An antibody binding this site on fibroblast growth factor 1 isoform X1 from Anabrus simplex faces a mixed chemical problem. Short strands present aromatic and aliphatic side chains, while the surrounding loops carry both acids and arginines, so the binder has to cover nonpolar surface without stranding charged groups. Every structure and outcome described here was computed, and none was tested by experiment.

Target sequence: MSTRSCVTVFVLLLSRLCIDRFEFTSGEWPQPVREGNPHFNRRLQLVSETGYYLTILPNGHVKGADEDSDPYTILDVLAAGVGKVKLRGVETGLYLAMDDRGILYGSDDHQDGSTVFIERPFAQYNTYESKEHRGWFVAIRKNGTAKPGPHTKLSQKSTKFLPVRGD

Starting antibody Fv: VH: QVQLVQSGAEVKKPGASVKLSCKASGYTFTSHFIHWVRQAPGQSLEWLGWITPNTGYTQYSQKFQDRVTITRDTSARTSYMELSSLRSGDTAVYFCARFATPSPYTPLEYWGKGTLVTVSS VL: DIQMTQSPDSLAVSLGERATINCKSSQSLLYEGVDKDLLAWYQQKPGQPPKVLIYWASNRASGVPDRFSASGSGTDFTLTISSLQAADVAVYYCHQYLEDPWTFGQGTKVEIK

Predicted starting complex, target first:
Amino acid sequence: MSTRSCVTVFVLLLSRLCIDRFEFTSGEWPQPVREGNPHFNRRLQLVSETGYYLTILPNGHVKGADEDSDPYTILDVLAAGVGKVKLRGVETGLYLAMDDRGILYGSDDHQDGSTVFIERPFAQYNTYESKEHRGWFVAIRKNGTAKPGPHTKLSQKSTKFLPVRGD
Amino acid sequence: QVQLVQSGAEVKKPGASVKLSCKASGYTFTSHFIHWVRQAPGQSLEWLGWITPNTGYTQYSQKFQDRVTITRDTSARTSYMELSSLRSGDTAVYFCARFATPSPYTPLEYWGKGTLVTVSS
Amino acid sequence: DIQMTQSPDSLAVSLGERATINCKSSQSLLYEGVDKDLLAWYQQKPGQPPKVLIYWASNRASGVPDRFSASGSGTDFTLTISSLQAADVAVYYCHQYLEDPWTFGQGTKVEIK
Repeated sequence: MSTRSCVTVFVLLLSRLCIDRFEFTSGEWPQPVREGNPHFNRRLQLVSETGYYLTILPNGHVKGADEDSDPYTILDVLAAGVGKVKLRGVETGLYLAMDDRGILYGSDDHQDGSTVFIERPFAQYNTYESKEHRGWFVAIRKNGTAKPGPHTKLSQKSTKFLPVRGD
Repeated sequence: QVQLVQSGAEVKKPGASVKLSCKASGYTFTSHFIHWVRQAPGQSLEWLGWITPNTGYTQYSQKFQDRVTITRDTSARTSYMELSSLRSGDTAVYFCARFATPSPYTPLEYWGKGTLVTVSS
Repeated sequence: DIQMTQSPDSLAVSLGERATINCKSSQSLLYEGVDKDLLAWYQQKPGQPPKVLIYWASNRASGVPDRFSASGSGTDFTLTISSLQAADVAVYYCHQYLEDPWTFGQGTKVEIK
């Protein structure tokens, strides 16, 4: 039985039915994505606990999409050092980045330090903290818009993402 | 410091094509999208499209998508815009431009001086 | 497509007097990801490319004199020149950069009366 199948079904049920209750019973999620993490896929989607697929649009805008078939939700997760990743939109080749005001955007320049995020587990989810702006997290609001880094906290549902294979 | 240097004026007949260039300097060419915008005499600005210089991904205005092609040569730090099947309504000054920052949430701050394209029979 | 409509089309103002230009978009320009309206104002003089004056509807760009100010949100925006100078004779454009295709107002020509 594949680890992907069990994890996917488990989280989808949580997302639909009892997200808040189930987070406390499950603390046994995979370790943060690191170089060589065996559950890590090259191509995946990141679904926020707020119910949206992290999306990097061709014009560099970042938002949540509510459909899993949207091609701009498919990401490559690339190693960028121990416990660090870059998130690349497969369709456009743009990298998720955070600027000095905490604003998420898609960057054409993958070597910019603004593209590096620290990936850590939080229950069944992962969080993505900006390396350049410690304390600021990737977040998608309940209405599907990106949340600026200064308004983010680990306690929020908006900062928690479930990796889902995007085959 | 940041400069976008555009090619010289062109005179074309209807039905021809024109290919314009925009050479960038003073910054890392691949760090910012390049936009192309035109302005007919006495008229407002009209967006044609943009290109991601690193990956070469393009998006075009629907109005021009059948006739415009935007490309780049990263080693030359140059973007090109080609417009085909020219008509008299394509007479305009064609600009290349770049965002203030790598982020798309800032306006186009750096502009080339523009290239006049005149289409006349 | 987001349509941008300016008023007036032209404006004649005496030196030292206030000039006011309005811009209306066909839909809200608020981007909640930055909590800002993605609206810019440009100045263009003959034979020159546009020069950005205002971004995010109300933020003055670097080096722009403080006689230029702007306000508005959602769909209604205003550019004000508090004391017109000869150097301010130009065409002014509002511009939305929220979504493709990016669109500009038709322009407002400002002249000295």

Residues are numbered sequentially along each chain rather than by an antibody scheme. Each trial was built on the best design so far, the baseline, and compared with it.

The first trial made heavy-chain Thr106Asp, and the predicted verdict on binding was an improvement. The threonine, in CDR-H3, had no steady contact with the target, whereas the aspartate formed a salt bridge with target Arg101. Light-chain Trp56, which already lay against that arginine, also gained contact with target Ile103. A carboxylate beside a positive side chain was the likely source of the gain, and Asp106 entered the baseline.

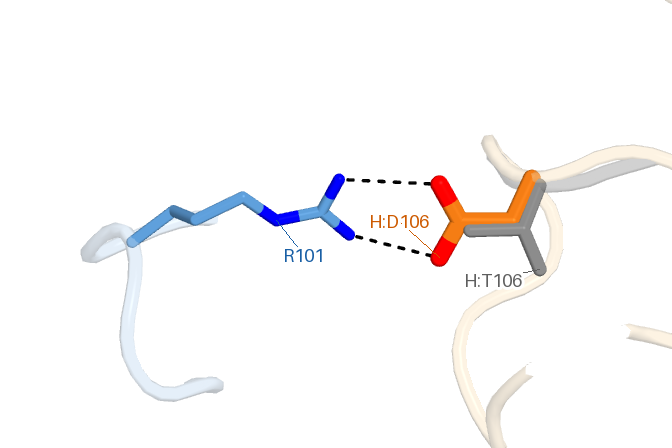
Heavy-chain Thr106Asp beside target Arg101, with the old side chain in gray, the new one in orange and target residues in blue. Each close-up shows one of several predicted models, with close polar atoms joined by dashes; the text follows the consensus of the predictions, so the two can differ.

Per the model, heavy-chain Thr52Ser + Tyr57Lys probably lowered affinity. In CDR-H2, the serine hydrogen-bonded to target Asp108, against which the threonine had packed. The lysine reached the backbone of target Glu91 but gave up the tyrosine's contacts with target Pro58 and Thr92. Nearby, heavy-chain Thr55 lost its hydrogen bonds to Asp108 and its contact with target Gly93. The new bonds may not have paid for this disturbance, and neither mutation was kept.

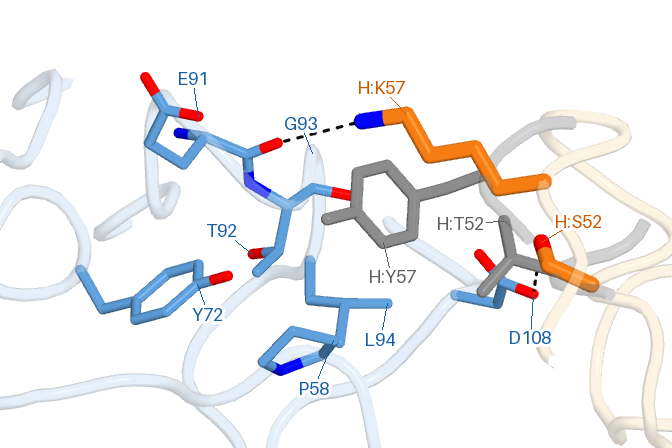
Heavy-chain Thr52Ser + Tyr57Lys among target Pro58, Glu91, Thr92 and Asp108.

The heavy-chain Ser31Val + Asp106Thr variant showed greatly reduced binding in the prediction. It could not be placed on the target with confidence, so there were no new contacts to read. The reversion removed the acid that paired with target Arg101, while the valine put a branched, nonpolar group in CDR-H1 where serine had grazed target Asp109. Both were plausible costs, and the baseline stood.

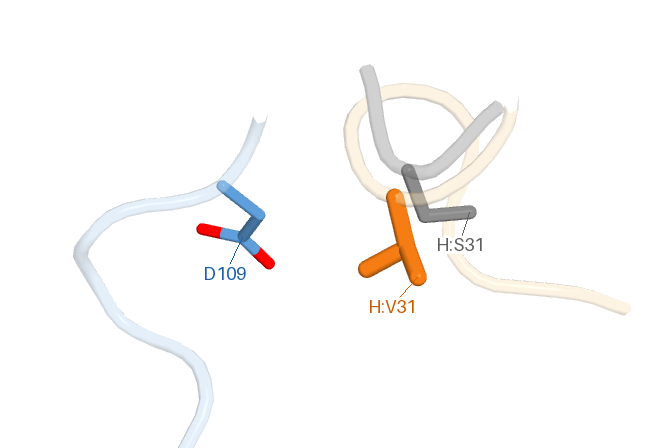
Heavy-chain Ser31Val next to target Asp109.

Predicted affinity for heavy-chain Phe33Ala + Asn54Ser went down sharply. Again the model found no reliable binding position. The CDR-H1 phenylalanine had rested on target Asn59 and Leu94, and the CDR-H2 asparagine had packed against target Asp108 and hydrogen-bonded with it. Shortening both probably weakened a nonpolar and a polar anchor at once, and the pair was discarded.

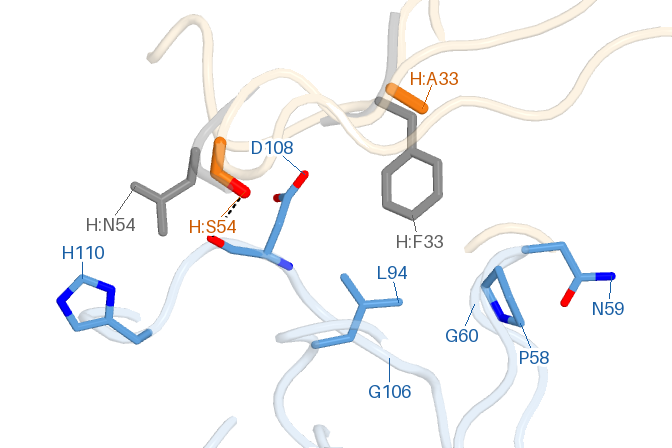
Heavy-chain Phe33Ala + Asn54Ser with target Asn59, Leu94, Asp108 and His110.

For heavy-chain Trp50Ile + light-chain Asp35Trp, the computed verdict was worse binding. The broad CDR-H2 indole had covered target Pro58 and Asn59, which isoleucine only brushed. In CDR-L1, the aspartate's salt bridge with target Arg141 gave way to a glancing contact from tryptophan. Some packing appeared elsewhere, but apparently too little to offset the lost aromatic surface and charge pair. Both original residues stayed.

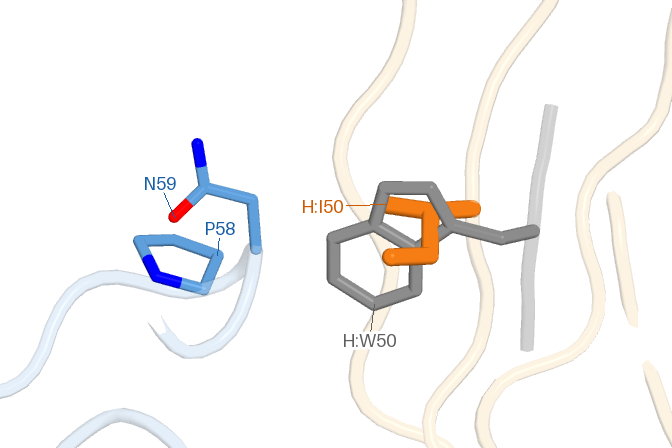
Heavy-chain Trp50Ile against target Pro58 and Asn59.

According to the model, heavy-chain Thr30Glu + Phe99Arg probably boosted affinity. The CDR-H1 threonine had been at the fringe of target Asp108 and Asp109, and the longer glutamate packed against Asp109. Position 99, in CDR-H3, made no steady target contact as either residue. Light-chain Gly33 gained a backbone hydrogen bond to target Arg141, while a few other contacts faded. These changes did not readily explain the gain, especially with one acid beside another. Both mutations were carried forward, their separate contributions unknown.

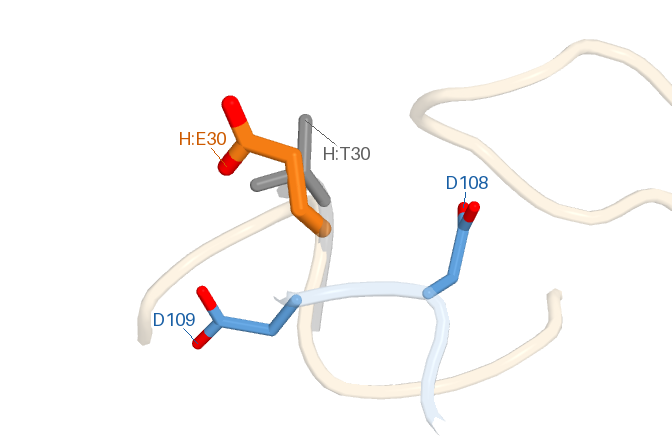
Heavy-chain Thr30Glu near target Asp108 and Asp109.

The heavy-chain Phe33Leu + Tyr105Ala variant was predicted to bind far more weakly. No dependable complex emerged. In the baseline, heavy-chain Tyr105 extended from CDR-H3 onto target His61 and Ile103 and hydrogen-bonded to the backbone of target Val62, reach that alanine could not supply. Leucine kept position 33 nonpolar but lacked the flat ring that had met target Asn59 and Leu94. Either loss could have mattered, and the baseline was retained.

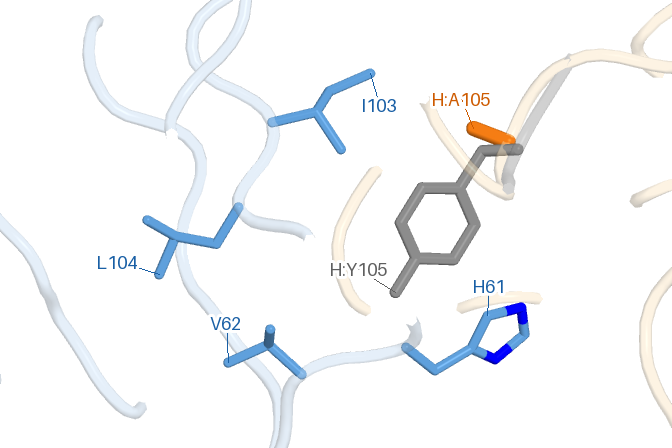
Heavy-chain Tyr105Ala with target His61, Val62, Ile103 and Leu104.

Predicted affinity also fell steeply for heavy-chain Ser103Met + Tyr105Val. The methionine packed on target Asp99, Ile103 and Tyr105, which serine had only skimmed, but the valine kept none of the heavy-chain tyrosine's contacts. Heavy-chain Pro102 came away from target Tyr105, and light-chain Trp56 from target Arg101. Extra bulk in one part of CDR-H3 seemed unable to replace the aromatic ring in another, so the pair was dropped.

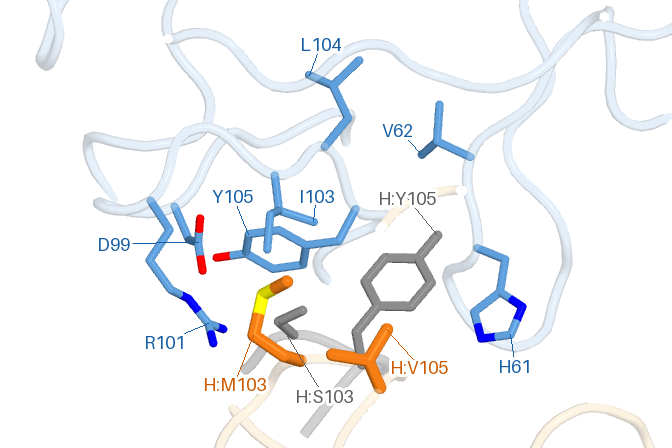
Heavy-chain Ser103Met + Tyr105Val among target His61, Asp99, Ile103 and Tyr105.

The modeled verdict on heavy-chain Glu30Lys + light-chain Gly33Leu was much worse binding. The lysine still lay against target Asp109 and added a hydrogen bond to target Gln111, which looked chemically reasonable. The leucine met target Ala146, but the glycine's backbone bond to target Arg141 disappeared. Glycine permits backbone shapes that other residues resist, so CDR-L1 may have been strained, although the lysine could not be cleared of blame. Neither was adopted.

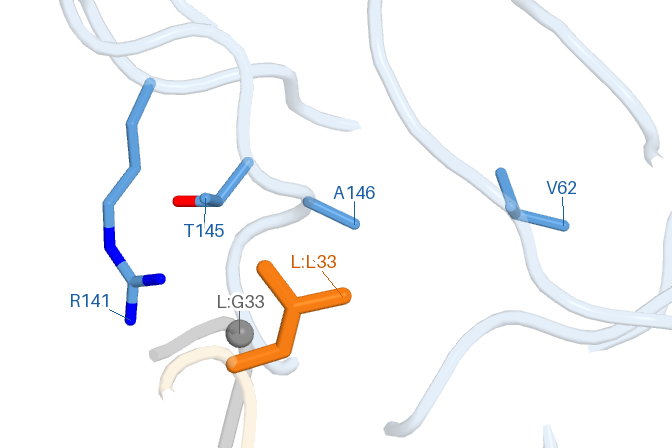
Light-chain Gly33Leu near target Arg141, Thr145 and Ala146.

In the model, heavy-chain Tyr57Arg + light-chain Tyr31Glu probably raised affinity. The arginine gave up target Pro58 but kept the packing on target Thr92 and hydrogen-bonded to the backbones of target Glu91 and Thr92, a natural use of a guanidinium group. In CDR-L1, a tyrosine that scarcely reached target Val62 became a glutamate loosely adjoining target His61 and Lys63, where negative charge might have helped. Both joined the baseline, with the credit undivided.

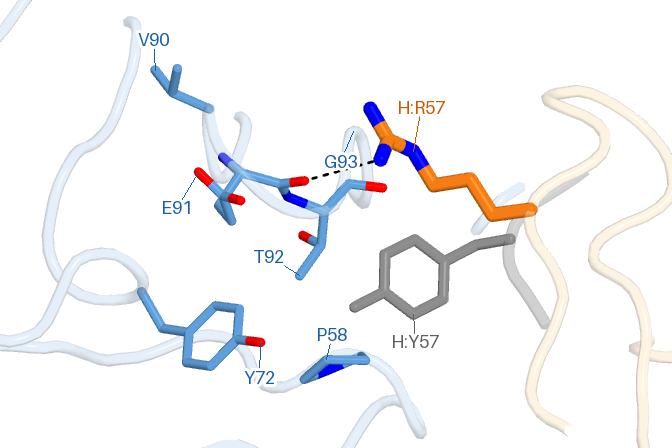
Heavy-chain Tyr57Arg with target Pro58, Glu91 and Thr92.

The heavy-chain Phe33Gly variant showed a large drop in computed binding. Without the ring, the contacts with target Asn59 and Leu94 vanished, and heavy-chain Trp50 also lost target Pro58. This single mutation showed that position 33 mattered in its own right, and suggested that the phenylalanine helped support its aromatic neighbor. Phe33 remained.

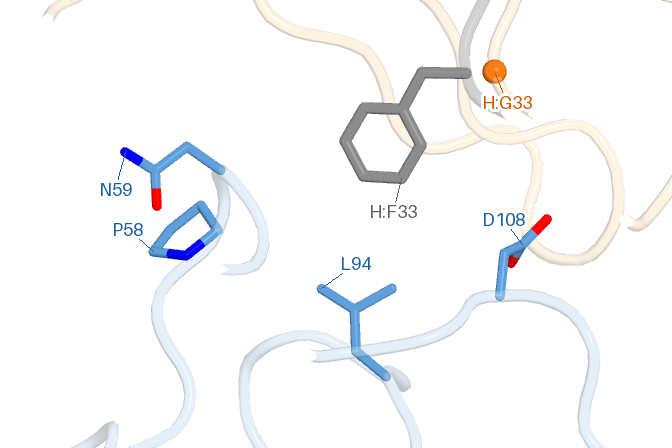
Heavy-chain Phe33Gly with target Pro58, Asn59 and Leu94.

Expected affinity for heavy-chain Thr52Trp went far down. The indole touched more of the target than threonine had, spreading over Thr92, Gly93, Leu94 and Asp108 and hydrogen-bonding to the last. However, heavy-chain Phe33 lost Leu94, and heavy-chain Asn54 and Thr55 lost their backbone bonds to Asp108. The large ring appeared to win its contacts by displacing better ones, and the threonine was kept.

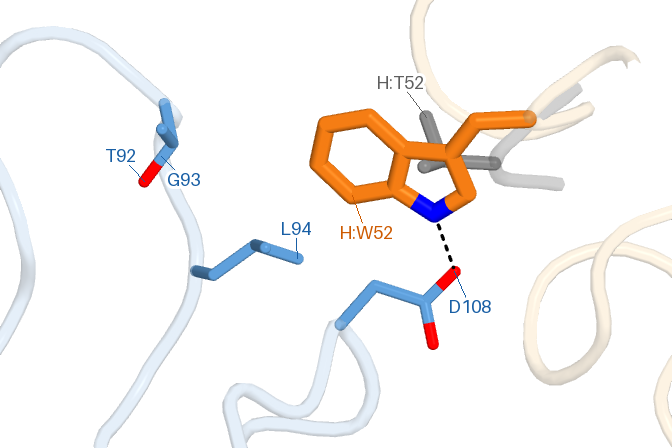
Heavy-chain Thr52Trp among target Thr92, Gly93, Leu94 and Asp108.

For heavy-chain Arg57Thr, the predicted verdict was that binding held about steady. Threonine made only faint contact with target Thr92 and lost the arginine's bonds to the target backbone at Glu91 and Thr92. Those bonds therefore seemed worth little, perhaps because water could serve equally well, which cautioned against crediting them for the earlier gain. The baseline kept Arg57.

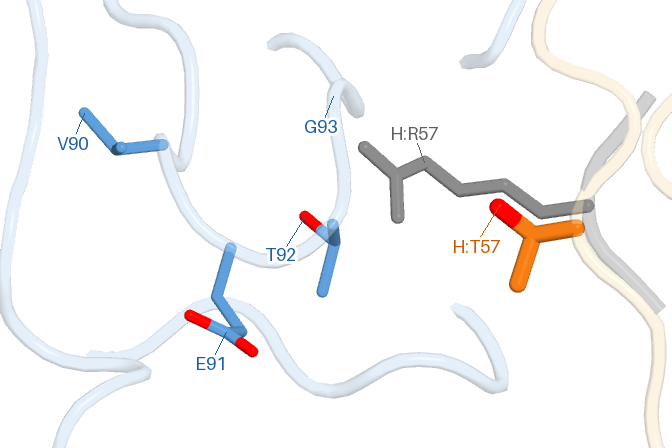
Heavy-chain Arg57Thr beside target Glu91 and Thr92.

By the model's estimate, heavy-chain Pro102Val + light-chain Glu31Lys probably weakened binding. Valine packed on target Tyr105 as proline had, and the lysine gained packing and a hydrogen bond with target His61. The contacts alone did not account for the decline. Losing proline may have loosened CDR-H3, or the lysine may have been repelled by target Lys63. The pair was set aside.

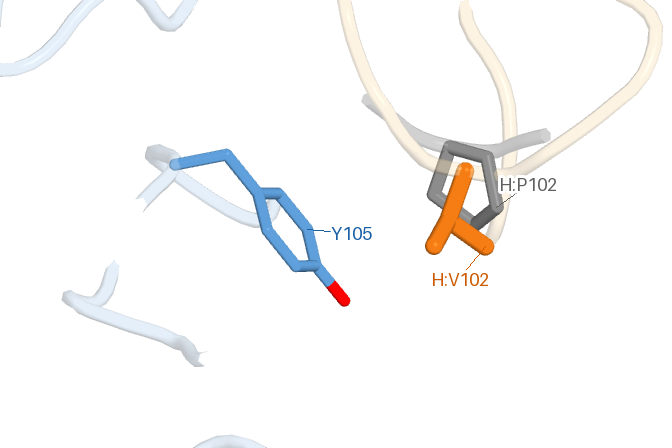
Heavy-chain Pro102Val against target Tyr105.

The heavy-chain Pro102Phe variant showed much weaker predicted binding. Phenylalanine also packed on target Tyr105, but backbone hydrogen bonds were lost from heavy-chain Thr55 to target Asp108 and from light-chain Gly33 to target Arg141, despite new contacts from light-chain Glu32. Since both replacements kept the local contact, proline's value probably lay in its compact shape and restraint of the loop. It stayed in place.

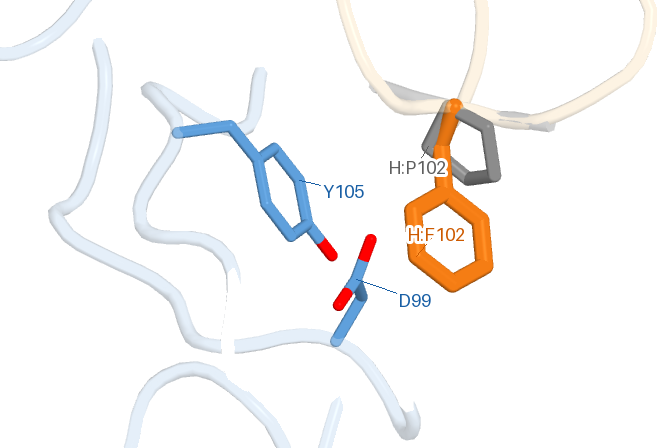
Heavy-chain Pro102Phe with target Asp99 and Tyr105.

Computed affinity for heavy-chain Asp106Asn + light-chain Gly33Leu went down substantially. The neutral amide, though similar in size to aspartate, lost the salt bridge to target Arg101 and found no other steady partner. The leucine packed on target Ile103, Ala146 and Lys147, but again the backbone bond to target Arg141 was lost, and light-chain Trp56 left Ile103. The result fitted a need for charge at one position and glycine at the other, without separating the two. The baseline was unchanged.

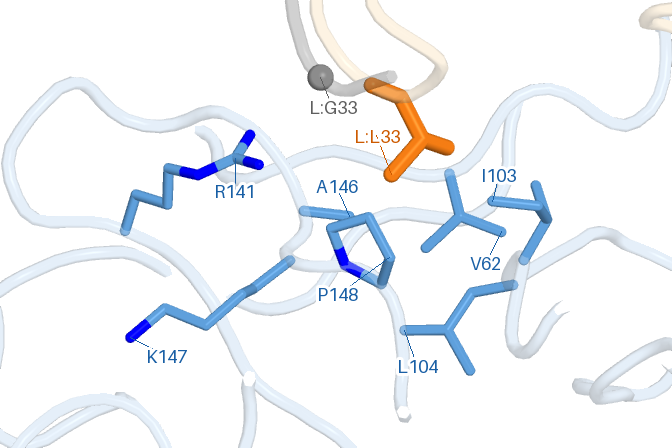
Light-chain Gly33Leu among target Ile103, Arg141, Ala146 and Lys147.

The predicted verdict on light-chain Glu32Lys was essentially unchanged binding. The glutamate had only skirted target Arg141, Asn143 and Thr145, and the lysine stayed similarly loose near Arg141 and Thr145. Tolerance of a charge reversal suggested that this CDR-L1 side chain mostly faced solvent. Glu32 was retained.

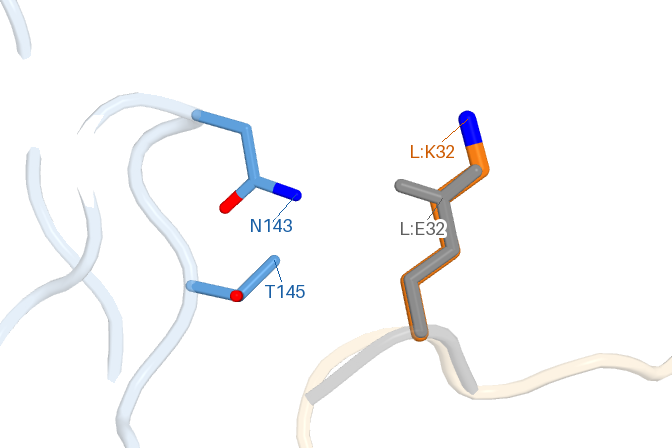
Light-chain Glu32Lys near target Asn143 and Thr145.

The best design overall carried heavy-chain Thr30Glu + Tyr57Arg + Phe99Arg + Thr106Asp and light-chain Tyr31Glu. It was predicted to bind far better than the starting antibody, with a confidently modeled interface.

Final antibody Fv: VH: QVQLVQSGAEVKKPGASVKLSCKASGYTFESHFIHWVRQAPGQSLEWLGWITPNTGRTQYSQKFQDRVTITRDTSARTSYMELSSLRSGDTAVYFCARRATPSPYDPLEYWGKGTLVTVSS VL: DIQMTQSPDSLAVSLGERATINCKSSQSLLEEGVDKDLLAWYQQKPGQPPKVLIYWASNRASGVPDRFSASGSGTDFTLTISSLQAADVAVYYCHQYLEDPWTFGQGTKVEIK

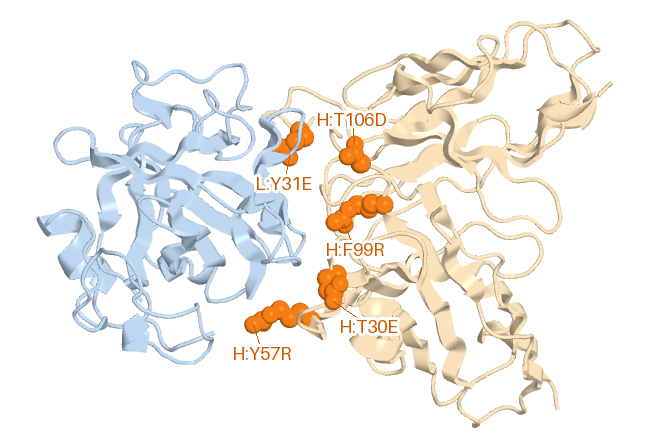
The whole final complex, with the target in pale blue, the binder in pale orange and side chains that differ from the start as orange spheres.

Taken together, the predictions favored aromatic cover for the target's central surface: heavy-chain Phe33 on Asn59 and Leu94, heavy-chain Trp50 on Pro58 and Asn59, and heavy-chain Tyr105 on His61 and Ile103. Around it, they favored an acid at heavy-chain 106 facing target Arg101, proline at heavy-chain 102 against target Tyr105, and compact polar residues at heavy-chain 52, 54 and 55 holding target Asp108. Near target Arg141, light-chain Gly33 and Asp35 appeared worth preserving. The evidence was firmest for heavy-chain 33, 52, 102 and 106, each of which was changed alone, while heavy-chain 57 and light-chain 32 tolerated the single substitutions tried. The predictions argued against shrinking the aromatic anchors, removing the acid opposite target Arg101, and adding bulk that gained contacts at the expense of existing backbone hydrogen bonds.